The target is a DUF3139 domain-containing protein from Nitrospirota.

Target sequence: MRAVDTMTHETPAALPPVPFLRRRSVRLALYGVLGAILLGMLTWRFLPYYQYTSLDEAIAKKRVVVGMSREQVLKSWGSPYKIDVTYTDSGTRRELWVFEDWIDSATVKHRYLYFEENALVGGWY

Starting minibinder sequence: SLSDKEFIELIKIIIKEIVKEKDEKKALKNLQIFYQFAIKQVSSLKMKEKINDVFQDGFLEIYSQ

In silico complex, binder last:
């Protein structure tokens, strides 16, 4: 009965130095590549939603910015209730657009935009 | 009686005729008059917004020519 021959139960603490470090570096590189692929896939998936310019963002948020064309204002604010076209003595075309906001079915608020040619130059709203 | 869907379709047909006008100022005036008429025919805010969207395409067509 000699169960004591296994005095050295403790596990050897020796770690393989070079292969272990290289496997750690390979794993970190793999995680980096997988992370980059995942991030790339997510970015590619949502890229069409983030291609808009600052003007397109203003239109999506229903805002108007000085310098917008009449088409851009229409895309942002929709149909004007009234359009007044006038000309200056020099022949410059001016347009006053009046928008109606229906706060409820009985209450109407007006917004005003001023264009010179095809460019928004100001407004009152 | 005319349903909301039938009313919207009638508006679209009439807008198509209005935007054929080659005189931009006349087309704008006609579309504006028709818009003002159409918006008064409905009371719900939902229908007013839908009419606004339909007329938006008409105004865009006039200014894109």
């Amino acid at each position: 009965m000699r169960a004591v021959d296994t005095m050295t139960h403790e596990t050897p603490a020796a770690l393989p130095p070079v292969p272990f470090l290289r496997r750690r570096s390979v794993r970190l590189a793999l995680y980096g590549v997988l992370g980059a692929i995942l991030l790339g896939m997510l970015t590619w998936r949502f890229l069409p939603y983030y291609q808009y310019t600052s003007l397109d963002e203003a239109i999506a948020k229903k805002r108007v910015v000085v310098g917008m064309s009449r088409e851009q204002v229409l895309k942002s604010w929709g149909s004007p209730y009234k359009i007044d076209v006038t000309y200056t003595d020099s022949g410059t075309r001016r347009e006053l657009w009046v928008f109606e906001d229906w706060i409820d079915s009985a209450t109407v608020k007006h917004r005003y935009l001023y264009f010179e040619e095809n460019a928004l130059v100001g407004g009152w709203y | 009686s005319l349903s909301d869907k039938e009313f919207i379709e009638l508006i679209k047909i009439i807008i198509k005729e209005i935007v054929k006008e080659k005189d931009e100022k006349k087309a704008l005036k006609n579309l504006q008059i028709f818009y003002q008429f159409a918006i008064k025919q409905v009371s719900s805010l939902k229908m007013k917004e839908k009419i606004n969207d339909v007329f938006q395409d008409g105004f865009l067509e006039i200014y894109s020519q």

Nothing here was measured experimentally; all structures and binding effects are computational predictions.

## Candidate 1: F59L

Q: Can you tell me how predicted binding shifts, if at all, with F59L?

A: It shifts sharply downward. Phe59, on the binder's third helix, lies against the target's Leu74, Ser79, Pro80 and Ile83. Leucine reaches the same residues, but hydrogen bonds from the binder's Gln32 and Asn52 disappear. A broad, flat ring probably fills this site in a way that a smaller, branched side chain cannot. The starting design remains the baseline.

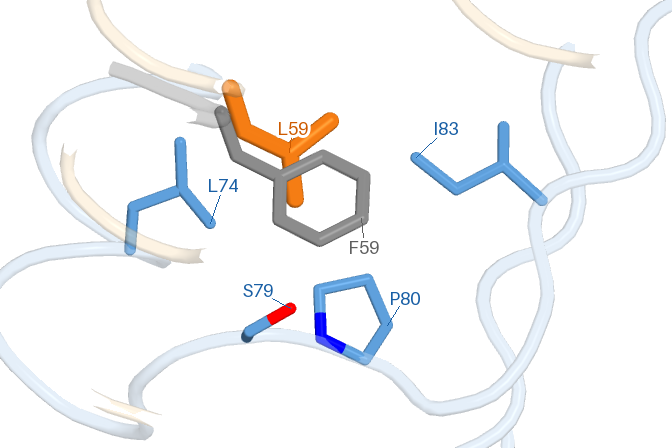
F59L beside the target's Leu74, Ser79, Pro80 and Ile83, with the old side chain gray, the new one orange and target residues blue. These views use one predicted model apiece and draw its polar contacts as dashes; the description keeps to bonds found in a majority of the models.

## Candidate 2: Y35F

Q: Does Y35F weaken or strengthen binding to the target?

A: It is predicted to strengthen it. On the binder's second helix, either ring rests on the target's Ser79, Pro80 and Tyr81. Dropping the hydroxyl might spare the cost of shielding a polar group from water, but the unchanged contacts leave the gain unexplained. Y35F enters the baseline.

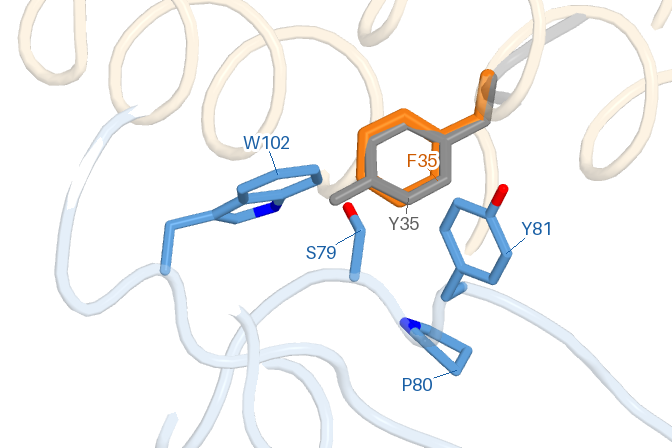
Y35F with the target's Ser79, Pro80, Tyr81 and Trp102.

## Candidate 3: E24R

Q: Does E24R disrupt the binder's association with the target?

A: Yes, the predicted association is severely disrupted. Glu24, on the binder's second helix, forms a salt bridge with the target's Arg93. Arginine reverses the charge and finds no lasting partner, while the binder's Lys25 ends up near Arg93 too. Trading attraction for repulsion likely explains the loss. Glu24 stays.

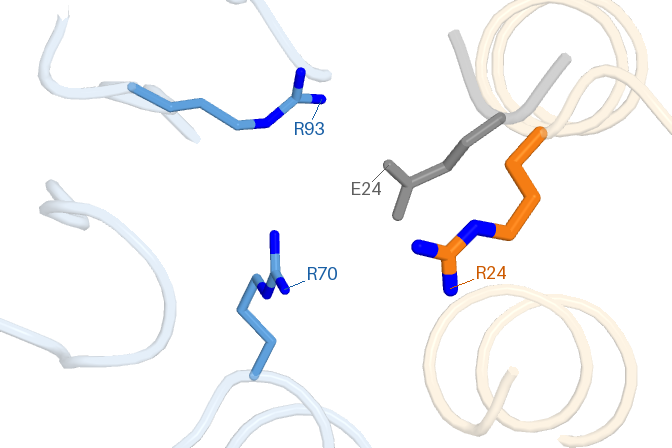
E24R with the target's Arg70 and Arg93.

## Candidate 4: N52K

Q: How does predicted binding shift, if at all, with N52K?

A: It hardly shifts. Asn52, on the binder's third helix, sits against the target's Ser79 and hydrogen-bonds to that residue's backbone, while its own backbone also bonds to Ser79. Lysine keeps only the bond from its own backbone and brings a positive charge near the target's Arg111. That surviving bond may be why the swap is tolerated. The baseline keeps Asn52.

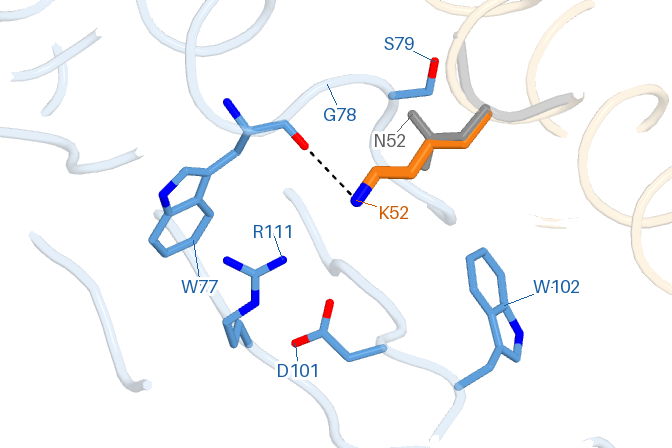
N52K with the target's Trp77, Gly78, Ser79, Asp101, Trp102 and Arg111.

## Candidate 5: K25L

Q: Is binding weakened or strengthened by K25L?

A: Strengthened, the prediction says. In the baseline, Lys25 on the binder's second helix only grazes the target's Tyr87 and Arg93. Leucine settles against the target's Val85, and the backbone of the binder's Ser64 gains a hydrogen bond to the target's Glu71. A nonpolar side chain plausibly suits valine and also removes a positive charge near Arg93. The baseline is now K25L/Y35F.

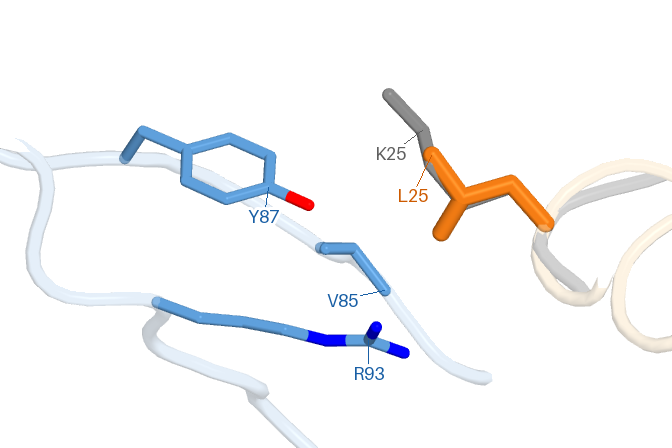
K25L with the target's Val85, Tyr87 and Arg93.

## Candidate 6: F59P

Q: Is association with the target disrupted by F59P?

A: Yes, the predicted loss is large. The binder's Phe59 covers the target's Leu74, Ser79, Pro80 and Ile83, but with proline no reliable bound arrangement emerges. Proline removes the aromatic ring and lacks the backbone NH that a helix needs, so it probably harms both packing and helix shape. Phe59 stays.

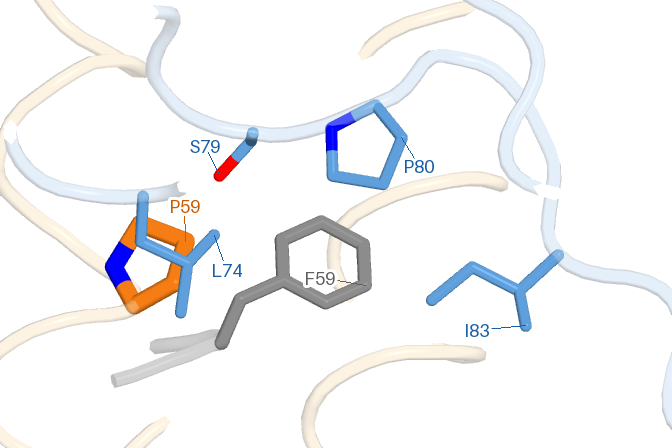
F59P with the target's Leu74, Ser79, Pro80 and Ile83.

## Candidate 7: Q36K

Q: Which way, if any, does Q36K shift predicted binding?

A: Downward. Gln36, on the binder's second helix, leans on the target's Tyr81 and hydrogen-bonds to its backbone. Lysine still touches Tyr81 but loses the bond, suggesting that the amide matters. The binder's Leu45 also leaves the target's Trp102, and the binder's Ser64 loses its hydrogen bond. The mutation is dropped.

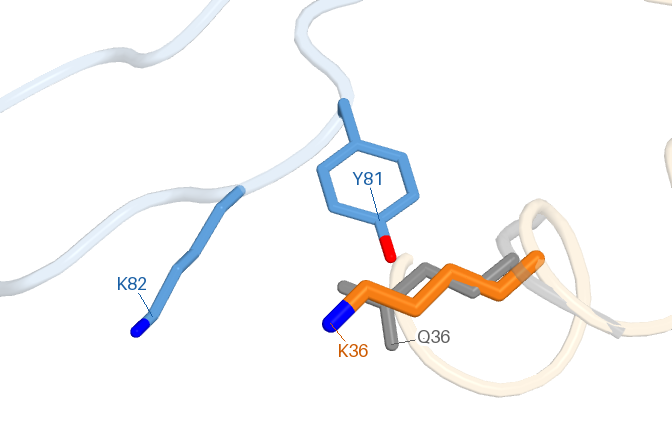
Q36K with the target's Tyr81 and Lys82.

## Candidate 8: F35V

Q: Does F35V strengthen binding or weaken it?

A: It is predicted to weaken it. The binder's Phe35 spans the target's Ser79, Pro80 and Tyr81, whereas valine reaches only Tyr81. The backbones of the binder's Asn52 and Gln56 also lose their hydrogen bonds to Ser79. Being nonpolar is apparently not enough; a ring's reach seems to help seat this target loop. Phe35 stays.

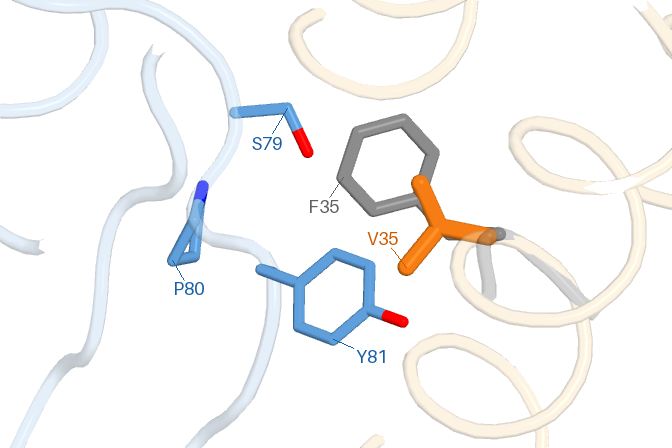
F35V with the target's Ser79, Pro80 and Tyr81.

## Candidate 9: L45F

Q: Does L45F disrupt association with the target?

A: No, the predicted association is essentially unaffected. On the binder's third helix, leucine and phenylalanine both lie against the target's Trp102 and Asp104. The larger ring finds no new partner, so leucine may already cover the useful surface. The baseline keeps Leu45.

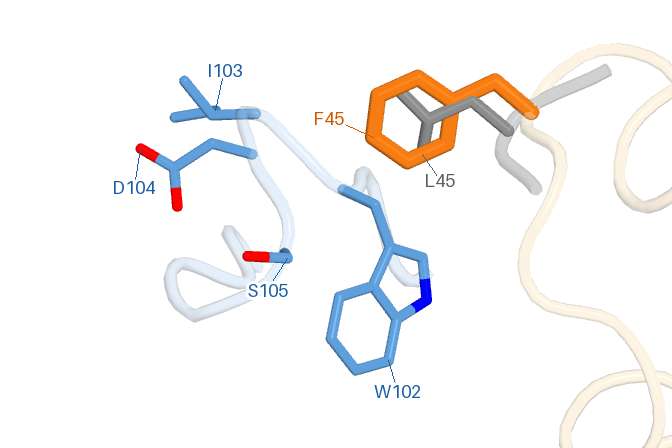
L45F with the target's Trp102, Ile103, Asp104 and Ser105.

## Candidate 10: Q32R

Q: Can you tell me how binding is expected to shift, if at all, with Q32R?

A: It shifts downward. Gln32, on the binder's second helix, rests against the target's Lys82 and hydrogen-bonds to the backbone of the target's Ile83. Arginine touches Lys82 and neighboring Tyr81 but gives up that bond. The added contact seems a poor trade, and a positive charge beside lysine may add to the cost. Gln32 stays.

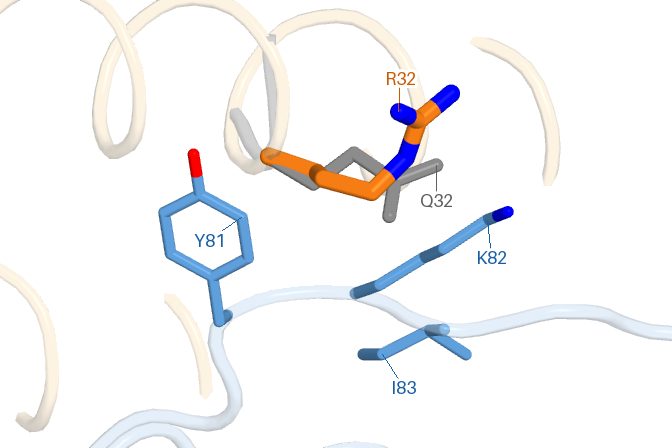
Q32R with the target's Tyr81, Lys82 and Ile83.

## Candidate 11: Y63H

Q: Does Y63H weaken or strengthen binding?

A: It greatly weakens predicted binding. Tyr63, near the end of the binder's third helix, nestles among the target's Arg70, Leu74, Glu95 and Trp97 and hydrogen-bonds to Glu95. Histidine keeps the other neighbors but loses Glu95 entirely, probably because it is too short. The binder's Ser64 also loses its hydrogen bond, and a new salt bridge from the binder's Glu24 to Arg70 does not compensate. Tyr63 stays.

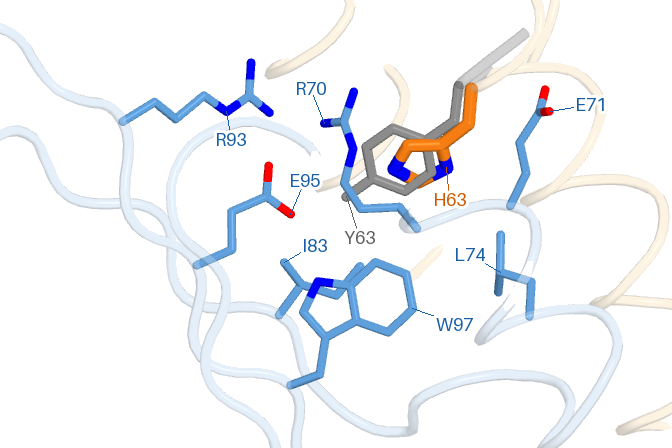
Y63H with the target's Arg70, Glu71, Leu74, Ile83, Arg93, Glu95 and Trp97.

## Candidate 12: N52K

Q: Does N52K disrupt association now that the baseline includes Leu25?

A: No, the predicted association is again about the same. The binder's lysine gives up asparagine's bond to the backbone of the target's Ser79 but bonds to that of the target's Trp77. It lies along the target's Gly78 and Ser79, still near the like-charged Arg111. Its own backbone bond to Ser79 survives in both lysine candidates, which may matter more than the side chain. Asn52 is retained.

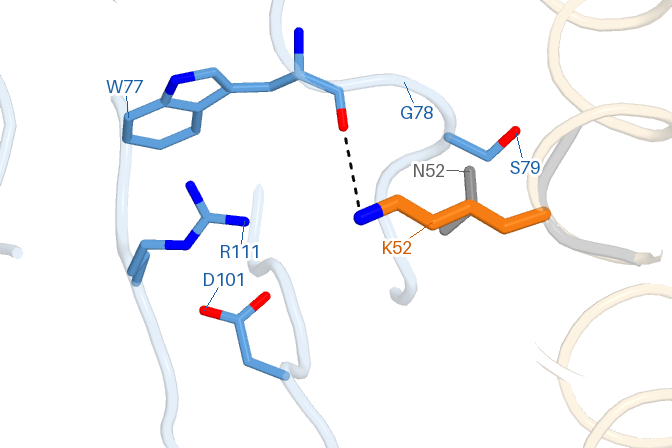
N52K with the target's Trp77, Gly78, Ser79, Asp101 and Arg111.

## Candidate 13: F35Y

Q: How does predicted binding shift, if at all, with F35Y?

A: It stays about level. The binder's restored tyrosine touches the target's Ser79, Pro80 and Tyr81, as phenylalanine does, though the binder sits somewhat differently. Undoing the earlier gain brings no matching loss, so phenylalanine's advantage may depend on the surrounding sequence or the binder's placement. The ring is the firmer lesson. The baseline keeps Phe35.

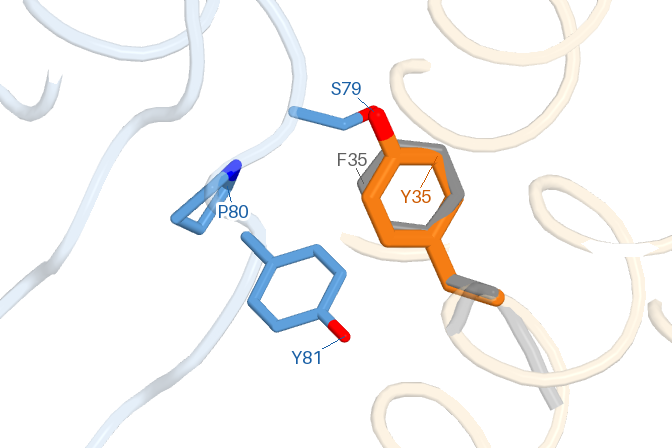
F35Y with the target's Ser79, Pro80 and Tyr81.

## Candidate 14: F55A

Q: Is binding weakened or strengthened by F55A?

A: Neither; predicted binding is steady. Phe55, on the binder's third helix, only brushes the target's Ser79, and so does alanine. Removing a large ring seems to cost little when it hardly meets the target. With nothing gained, Phe55 stays.

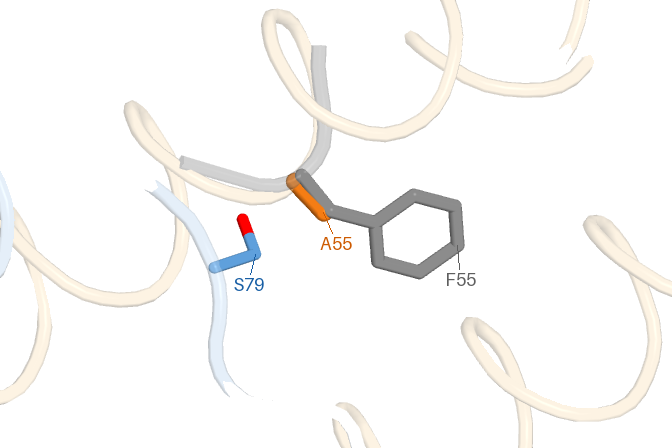
F55A with the target's Ser79.

## Candidate 15: F59Y

Q: Does F59Y disrupt the binder's association with the target?

A: No, the predicted association holds. Tyrosine preserves the contacts of the binder's Phe59 with the target's Leu74, Ser79, Pro80 and Ile83, and adds a hydrogen bond to the Pro80 backbone. That bond may merely repay the cost of taking a hydroxyl out of water. Set beside leucine and proline, this points to the aromatic ring as the key feature. Phe59 is retained.

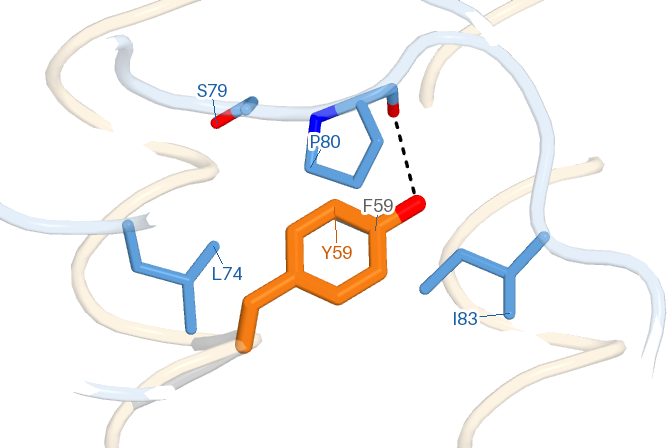
F59Y with the target's Leu74, Ser79, Pro80 and Ile83.

## Candidate 16: E24K

Q: Which way, if any, does predicted binding shift with E24K?

A: Steeply downward. Lysine removes the acid through which the binder's Glu24 pairs with the target's Arg93, and the variant yields no trustworthy placement on the target. There are no new contacts to interpret, but the agreement with E24R suggests that positive charge is unwelcome here. Glu24 stays.

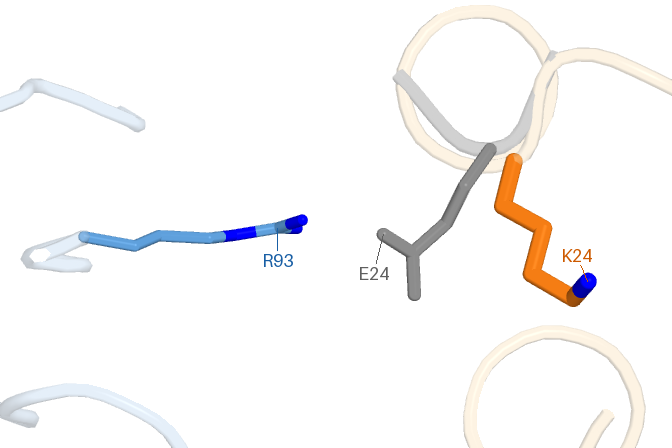
E24K laid onto the baseline's pose, with the target's Arg93.

## Candidate 17: L28I

Q: Does L28I weaken or strengthen binding to the target?

A: Neither, according to the prediction. Leu28, on the binder's second helix, lightly touches the target's Ile83 and Arg93. Isoleucine sits more firmly on Ile83, which the binder's Tyr63 now also reaches. The two side chains match in size and nonpolar character, so the rearrangement may be too modest to matter. The baseline keeps Leu28.

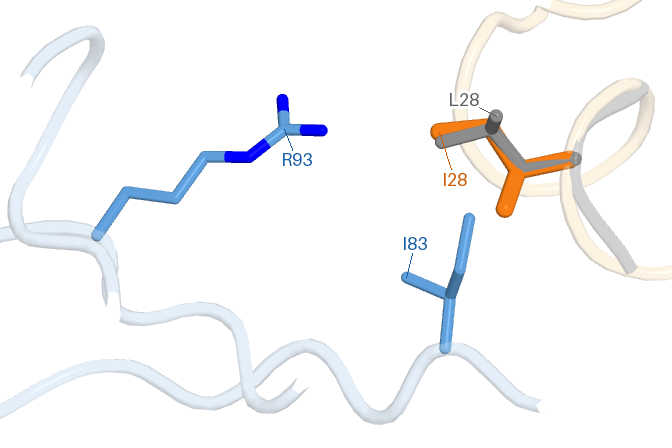
L28I with the target's Ile83 and Arg93.

## Candidate 18: Q36E

Q: Is association with the target disrupted by Q36E?

A: Yes, the predicted association is weaker. Glutamate still lies against the target's Tyr81 and hydrogen-bonds to it, but the backbone bond made by the binder's Gln36 is gone. Unlike an amide, a charged carboxylate cannot donate a hydrogen bond. Since lysine also loses this backbone bond, the neutral amide appears to fit better than either charge. Gln36 stays.

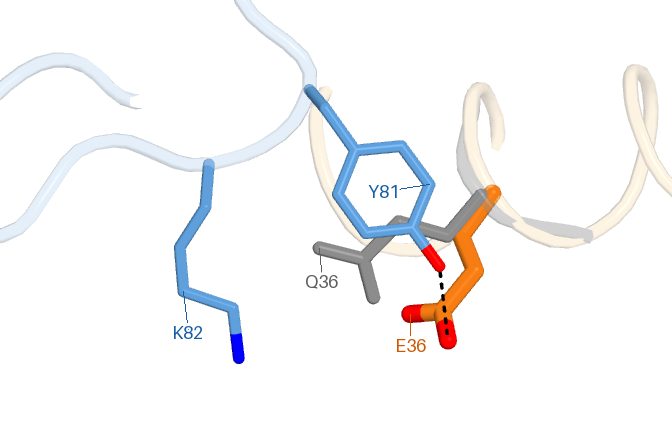
Q36E with the target's Tyr81 and Lys82.

## What the predictions favor

The best design is K25L/Y35F, with a confidently modelled interface and much better predicted binding than the start.

Final sequence: SLSDKEFIELIKIIIKEIVKEKDELKALKNLQIFFQFAIKQVSSLKMKEKINDVFQDGFLEIYSQ

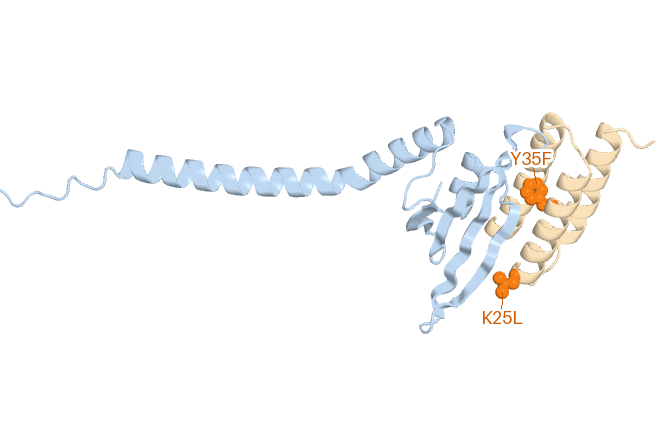
The final complex, with the target pale blue, the binder pale orange and the side chains that differ from the start as orange spheres.

The predictions favor aromatic rings at binder positions 35, 59 and 63. Phenylalanine or tyrosine serves at 35, over the target's Ser79 to Tyr81, and at 59, against the target's Leu74, Ser79, Pro80 and Ile83. Position 63 prefers tyrosine, which reaches the target's Glu95.

Along the binder's second helix, they favor glutamate at 24 opposite the target's Arg93, leucine at 25 against the target's Val85, and glutamines at 32 and 36 that bond to the target's backbone. Binder positions 28, 45, 52 and 55 tolerate the swaps tried. The binder's Lys48, Gln56, Leu60 and Ser64 also contact the target but are untested.

On the binder, the predictions argue against positive charge at 24 or 32, either charge at 36, smaller side chains in place of the three rings, and proline at 59.